The target was a bacterial DUF503 domain-containing protein.

Target sequence: MLLYLELKIFIRSSHSLKDKRQVVHSIKDRLKSRYNLSVSELNSDNKWQTATLGIAYVGQDGKDMERMKRNIEENIYLNGNAEILSVKEEIL

Starting minibinder sequence: SRRETILAIARVAAQRYRQLRREEPGLERRARRRGRRPSREVRRARREIRVVRRTLRRLLREAQ

Computed backbone of the complex, before any changes:
């Protein structure tokens, strides 16, 4: 089964598109280094403080996918620079 | 719209597929250099490739 997460995030520390790119890059690198998943930034809207991430994870079962969702959310909050505004979830 | 959602999922899943395909060939060689049999990691990667490929075919059909 494939878990798809679409996360809209707010980046408190961002004051430019350059700042946003740096924070988003750090989040993506940390997720990819810790978990067997892919992550992409979706739809650039030229806003400095928001980004949308698309994540794909192949899970074993519902419990595994729920654990991975929690791990991803915790990872995003890890350094306090970002918070999650919304989550769209699809299981395929 | 639902179609837009399906296409977004397919795009991210295709990126996962490409990543797995890029990384999978090296997994077997790395295990052998460490004196290990082709491992659960290789089987997991191959299973994930099959799952993502099947999911992509389904998503693209649904988007028609």
């Amino acid at each position: 089964m494939l878990l798809y997460l679409e996360l809209k995030i707010f980046i408190r520390s961002s004051h430019s598109l350059k700042d946003k790119r740096q924070v988003v890059h750090s989040i993506k690198d940390r997720l990819k280094s810790r978990y067997n998943l892919s992550v992409s930034e979706l739809n650039s809207d030229n806003k400095w403080q928001t980004a949308t991430l698309g994540i794909a994870y192949v899970g074993q079962d519902g419990k595994d996918m729920e654990r991975m969702k929690r791990n991803i959310e915790e990872n995003i909050y890890l350094n306090g620079n970002a918070e999650i505004l919304s989550v769209k979830e699809e299981i395929l | 719209s639902r179609r837009e959602t399906i296409l977004a999922i397919a795009r991210v899943a295709a990126q996962r597929y490409r990543q797995l395909r890029r990384e999978e060939p090296g997994l077997e060689r790395r295990a052998r250099r460490r004196g290990r049999r082709p491992s659960r990691e290789v089987r997991r990667a191959r299973r994930e490739i099959r799952v993502v490929r099947r999911t992509l075919r389904r998503l693209l059909r649904e988007a028609q």

All structures, and all judgments of whether a change strengthened, weakened or preserved binding, were computed rather than measured.

## Design 1: Q15N

Our model estimated that Q15N left binding about the same. In the binder's first helix, Q15 formed a hydrogen bond with target S40, and asparagine, which carries the same amide on a shorter side chain, kept that bond. Elsewhere, binder R44 lost its hydrogen bond to target Y57 at no evident cost. The starting minibinder remained the parent sequence, the best design so far and the basis for the next substitution.

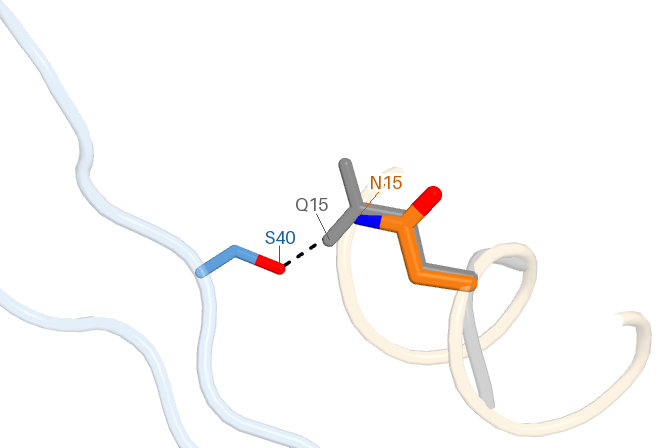
Q15N is shown beside target S40, with the old side chain in gray, the new one in orange and the target residue in blue. In every panel, a dashed line is a polar contact in that particular model; some don't hold up in repeat predictions, and the text doesn't count them.

## Design 2: R11N/A13D

Predicted binding strength for the R11N/A13D variant was far lower than for the parent sequence. In the first helix, R11 had only grazed target L42, and A13 had only grazed target L2. The variant sat differently on the target: N11 lay against target S38 and A56 and formed hydrogen bonds with the S38 side chain and the backbone of S38 and G54, while D13 found no stable partner. A charge beside the hydrophobic target L2 may have disfavored the original arrangement, but the effects of the two substitutions could not be separated. Neither was kept.

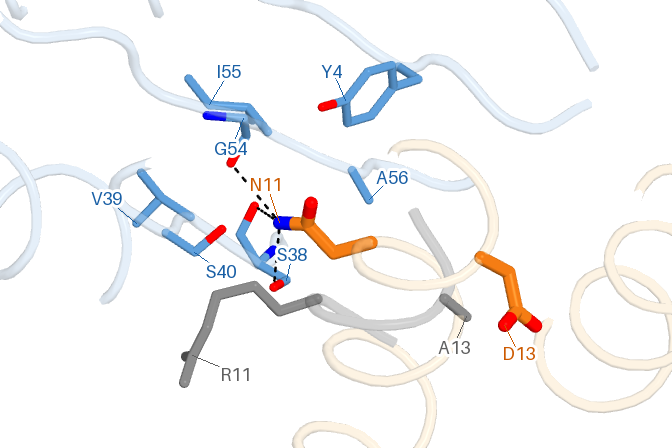
R11N/A13D is shown near target S38, G54 and A56, with the old binder superimposed on the new pose.

## Design 3: V51E/L59I

The computed effect of V51E/L59I on binding was strongly unfavorable. In the parent's second helix, V51 rested against target M1 and V58, and L59 against target L92. The variant could not be placed reliably on the target, so its contacts were unknown. Burying glutamate among nonpolar side chains is usually costly, which made V51E the likelier cause, although the altered branching at position 59 could also have mattered. The parent sequence was retained.

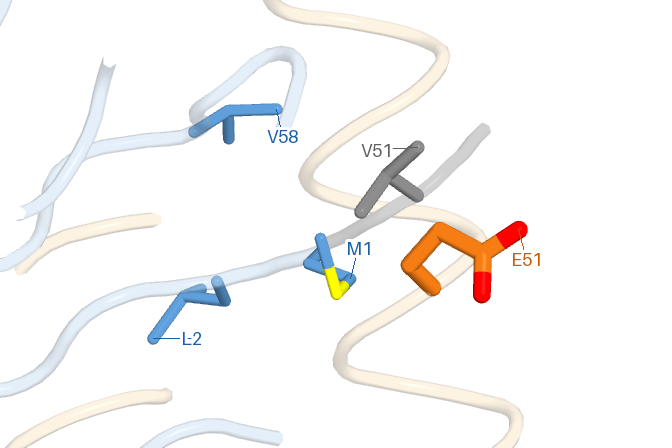
V51E is shown near target M1, L2 and V58, with the variant superimposed on the parent's pose.

## Design 4: E48L/L59A

Against the parent sequence, the E48L/L59A variant lost heavily on predicted affinity. Both positions lay in the second helix, where E48 had leaned on target V58 and L59 on target L92. No dependable bound arrangement emerged for the variant. One substitution removed a charge and the other removed most of a hydrophobic side chain, and this design alone could not show which mattered. Both were discarded.

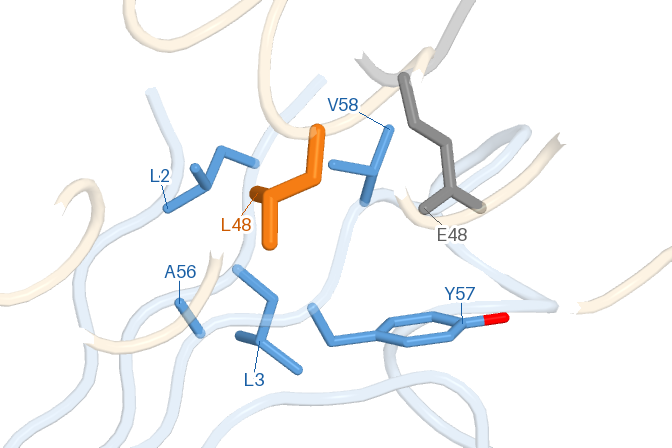
E48L is shown near target L2, A56, Y57 and V58, with the variant overlaid on the parent's pose.

## Design 5: R2P/R44E

Our model estimated that R2P/R44E diminished binding. At the start of the first helix, R2 had formed a salt bridge with target E90, whereas proline made no lasting contact. In the second helix, position 44 exchanged a hydrogen bond to target Y57 for one to target Q60. New hydrogen bonds also joined binder R16 and E48 to target N36, and binder Q19 to target S38. The lost salt bridge may have outweighed these gains, though R2P was not tested alone. The parent sequence stayed as it was.

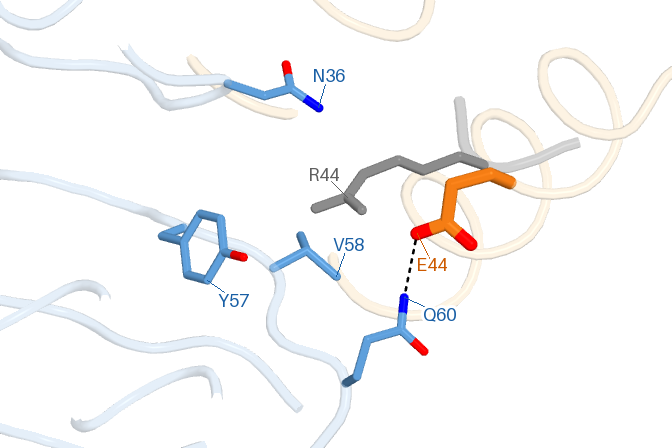
R44E is shown with target N36, Y57, V58 and Q60.

## Design 6: E48L

Modelled binding strength for the E48L variant was far lower than for the parent sequence. Leucine lay against target V58, just as glutamate had. The hydrogen bond from binder R44 to target Y57 disappeared, but Design 1 had tolerated that loss, so the contacts did not explain the result. The carboxylate may have served a polar role, as its bond to target N36 in Design 5 suggested.

E48L was rejected. Because it was so damaging alone, it could have accounted for Design 4, leaving the effect of L59A unresolved.

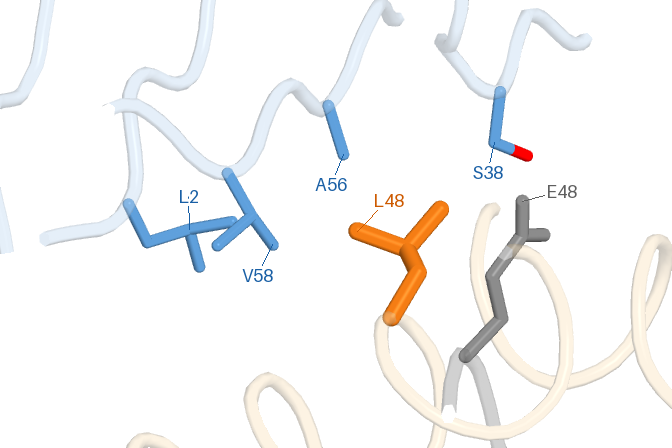
E48L is shown near target L2, S38, A56 and V58, with the old binder superimposed on the new pose.

## Design 7: A13W

The predicted effect of A13W on binding was highly unfavorable. Alanine at this first-helix position had made only slight contact with target L2, and the tryptophan variant had no trustworthy placement on the target. A residue that contributes little contact may still need to be small, and the large indole ring probably lacked room. A snug, nonpolar space would also be consistent with the result for aspartate in Design 2. A13 was retained.

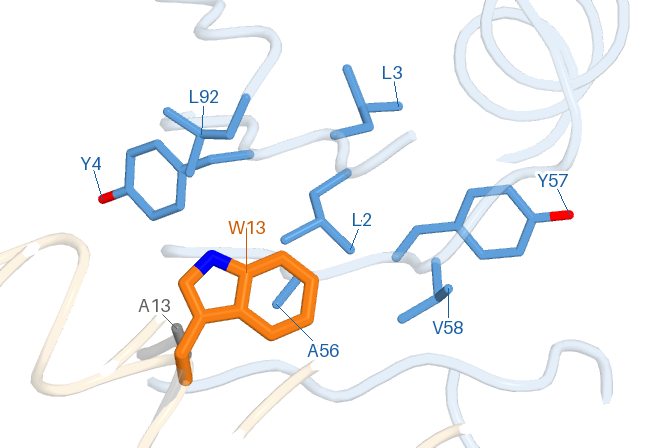
A13W is shown with target L2, Y4, A56, V58 and L92.

## Design 8: S39R/T55V

Against the parent sequence, the S39R/T55V variant won on predicted affinity. Both substitutions lay in the second helix. T55 had contacted target L92, and valine kept that contact while also reaching target L2. Valine resembles threonine in shape but has a methyl group in place of the hydroxyl, which plausibly suited these leucines better. Binder position 39 had no persistent target contact before or after, although an indirect contribution from arginine, such as stabilizing the helix, could not be excluded.

The hydrogen bond from binder R44 to target Y57 was again lost, further suggesting that it was dispensable. Both substitutions were carried forward in the new parent sequence.

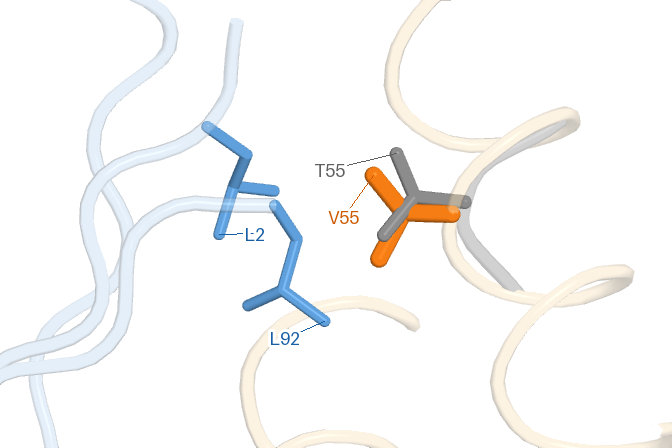
T55V is shown with target L2 and L92.

## Design 9: Q15F/Q19M

Our model estimated that Q15F/Q19M weakened binding. In the new parent's first helix, Q15 lay against target S38 and formed hydrogen bonds with target S40 and the backbone of target V39. Phenylalanine kept only the packing. Binder Q19 had brushed target L37 and S38, whereas methionine made no consistent contact. Binder R16 gained a hydrogen bond to the backbone of target L37, but the backbone of binder V12 lost one to target S38.

Two hydrophobic side chains may have been a poor match for this serine-bearing patch, but neither could be blamed individually. The pair was not kept.

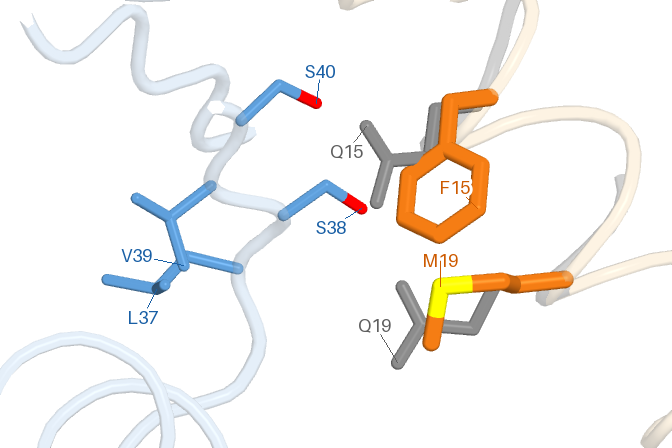
Q15F/Q19M is shown with target L37, S38, V39 and S40.

## Design 10: Q15S

Predicted binding strength for the Q15S variant was roughly level with the parent sequence. The short serine gave up glutamine's hydrogen bonds to target V39 and S40 and only skimmed target S38 and S40. Elsewhere, binder R47 gained a hydrogen bond to the backbone of target G59. Either that bond compensated, or the glutamine's bonds had been worth little, as is common where water can supply similar ones. The parent sequence kept Q15.

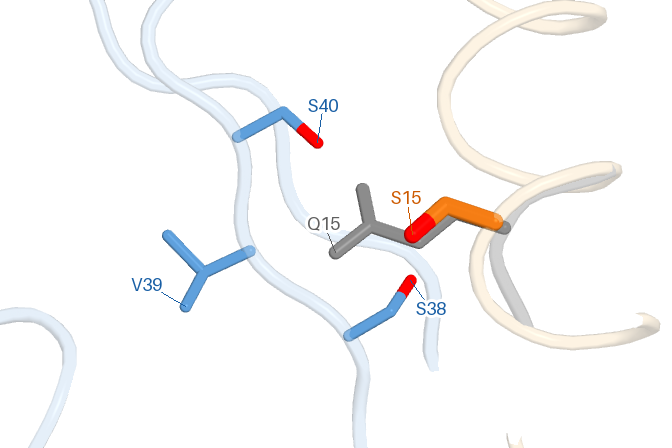
Q15S is shown with target S38, V39 and S40.

## Design 11: E48V

The computed effect of E48V on binding was strongly unfavorable. Valine preserved the second helix's contact with target V58, so once again the contacts offered no explanation. Leucine and valine differ in size and branching, yet both were poor replacements, which pointed to the loss of glutamate's charge or hydrogen-bonding ability as the shared problem. E48 stayed in place.

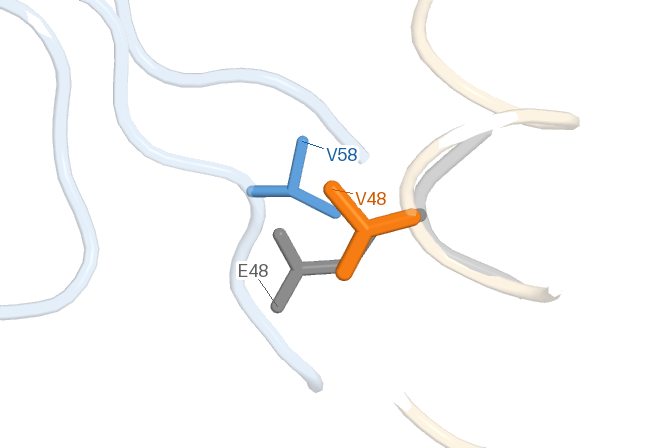
E48V is shown beside target V58.

## Design 12: T5E/E48F

Against the parent sequence, the T5E/E48F variant lost by a wide margin on predicted affinity. In the first helix, T5 had formed a hydrogen bond with target K88, and in the second, E48 had rested on target V58. The variant's position on the target was too uncertain to assign contacts. Glutamate at position 5 could in principle have attracted target K88 or repelled target E90. E48F fitted the pattern of harmful hydrophobic replacements at position 48, but its share of the loss was not isolated. Both substitutions were dropped.

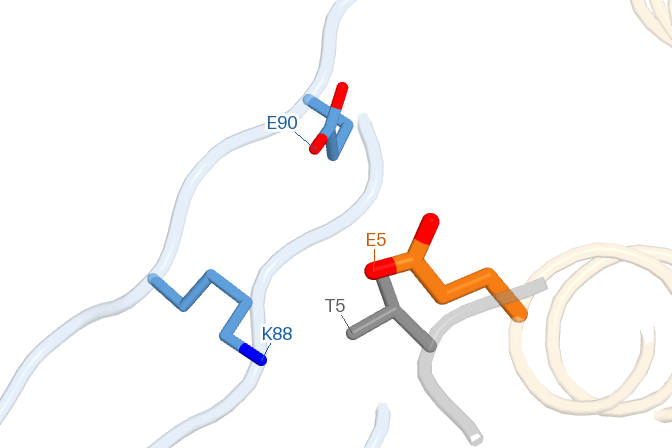
T5E is shown near target K88 and E90, with the variant superimposed on the parent's pose.

## Design 13: L59W

Our model estimated that L59W greatly diminished binding. Near the end of the second helix, L59 made only light contact with target L92 in this parent, and tryptophan packed against it more fully. However, the salt bridge between binder R2 and target E90 was lost, as was the hydrogen bond from the backbone of binder V12 to target S38. The bulky ring may have improved its own contact at the price of shifting the first helix. The parent sequence was unchanged.

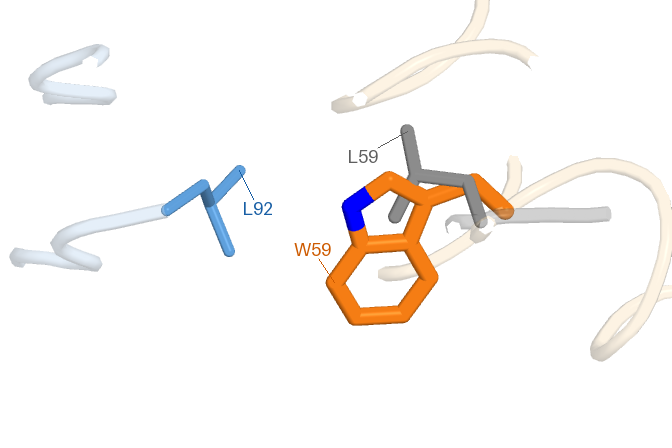
L59W is shown beside target L92.

## Design 14: R16L

Predicted binding strength for the R16L variant was higher than for the parent sequence. In the first helix, R16 had lain along target N36, L37 and S38. Leucine gave up N36, kept L37 and S38, and added target A56 and Y57. Hydrogen bonds also formed from binder Q19 to the backbone of target L37 and from binder E48 to target N36.

A compact hydrophobic side chain probably fitted this largely nonpolar spot better than a long, charged one, and may have let neighboring polar groups reach their partners. As the only substitution, R16L could be credited with the gain, and it was carried into the parent sequence.

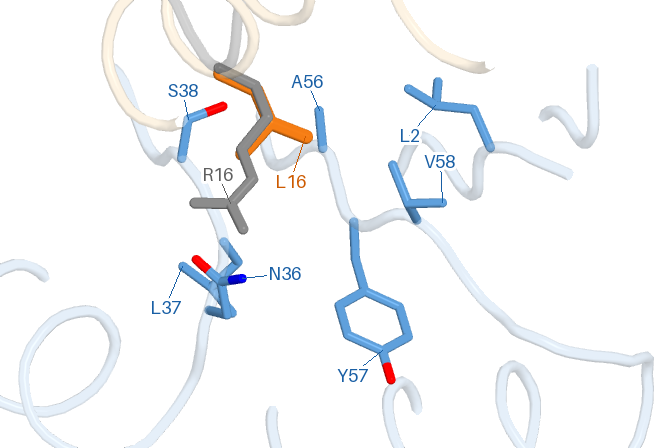
R16L is shown with target N36, L37, S38, A56 and Y57.

## Design 15: I9P/R11K

The modelled effect of I9P/R11K on binding was severely unfavorable. In the parent's first helix, I9 nestled against target Y4, E90 and L92, while R11 formed a hydrogen bond with the backbone of target E41. No reliable complex was obtained for the variant. Proline lacks the backbone amide hydrogen needed within a helix, so I9P probably distorted the helix as well as removing a well-packed side chain. R11K conserved the charge and seemed milder, but it was not tested separately. Neither was adopted.

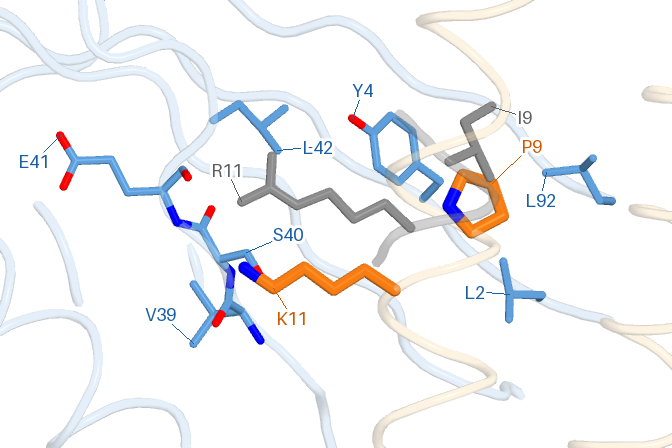
I9P/R11K is shown near target Y4, E41, L42 and L92, with the variant overlaid on the parent's pose.

## Design 16: Q15A

Against the parent sequence, the Q15A variant roughly tied on predicted affinity. Alanine lost glutamine's hydrogen bonds to target S40 and the backbone of target V39, retaining only a glancing contact with target S38. No compensating bond appeared, which strengthened the inference that these first-helix hydrogen bonds added little. The parent sequence was retained.

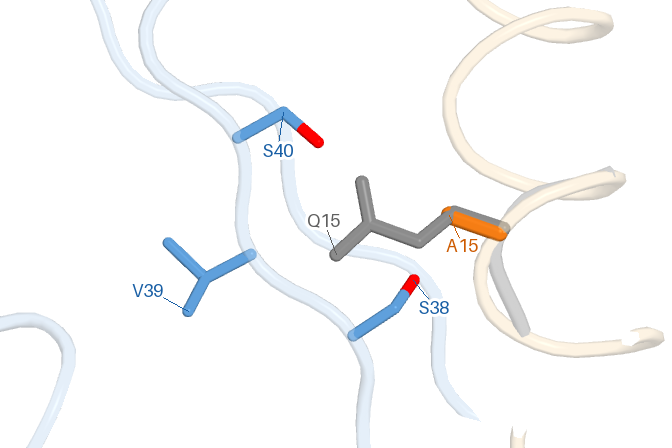
Q15A is shown with target S38, V39 and S40.

## What the predictions favored

The best design overall was Design 14, which differed from the start by R16L/S39R/T55V. It was predicted to bind better than the starting minibinder, and its interface was modelled with confidence.

Final sequence: SRRETILAIARVAAQLYRQLRREEPGLERRARRRGRRPRREVRRARREIRVVRRVLRRLLREAQ

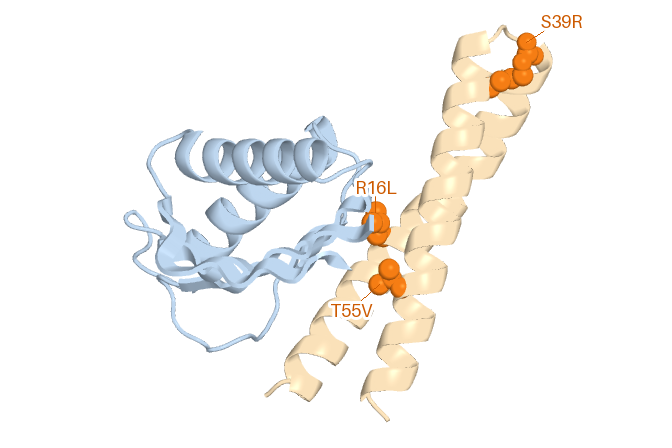
The whole final complex is shown with the target in pale blue, the binder in pale orange and the R16L/S39R/T55V side chains as orange spheres.

The predictions favored two helices presenting modestly sized aliphatic side chains to the target's strands. In the first helix, I9 covered target Y4, E90 and L92, V12 covered target Y4 and G54 to A56, and L16 covered target L37, S38, A56 and Y57. In the second, V51 met target M1 and V58, while V55, R58 and L59 gathered around target L92. The evidence for leucine at position 16 was direct, whereas valine at 55 was tested only together with arginine at 39.

Among the binder's polar residues, the clearest preference was for glutamate at 48, which in the final model lay against target V58 and formed a hydrogen bond with target N36. Arginine at 2, paired with target E90, also appeared worth keeping. Binder T5, R11 and Q19 supplied hydrogen bonds whose individual value was not established. Position 15 accepted glutamine, asparagine, serine or alanine, while position 13 seemed to need a small, uncharged side chain.

The predictions argued against hydrophobic replacements at binder position 48 and tryptophan at 13 or 59. Less directly, through paired substitutions, they also disfavored acidic residues at 13 or 51, proline at 2 or 9, and phenylalanine at 15 combined with methionine at 19.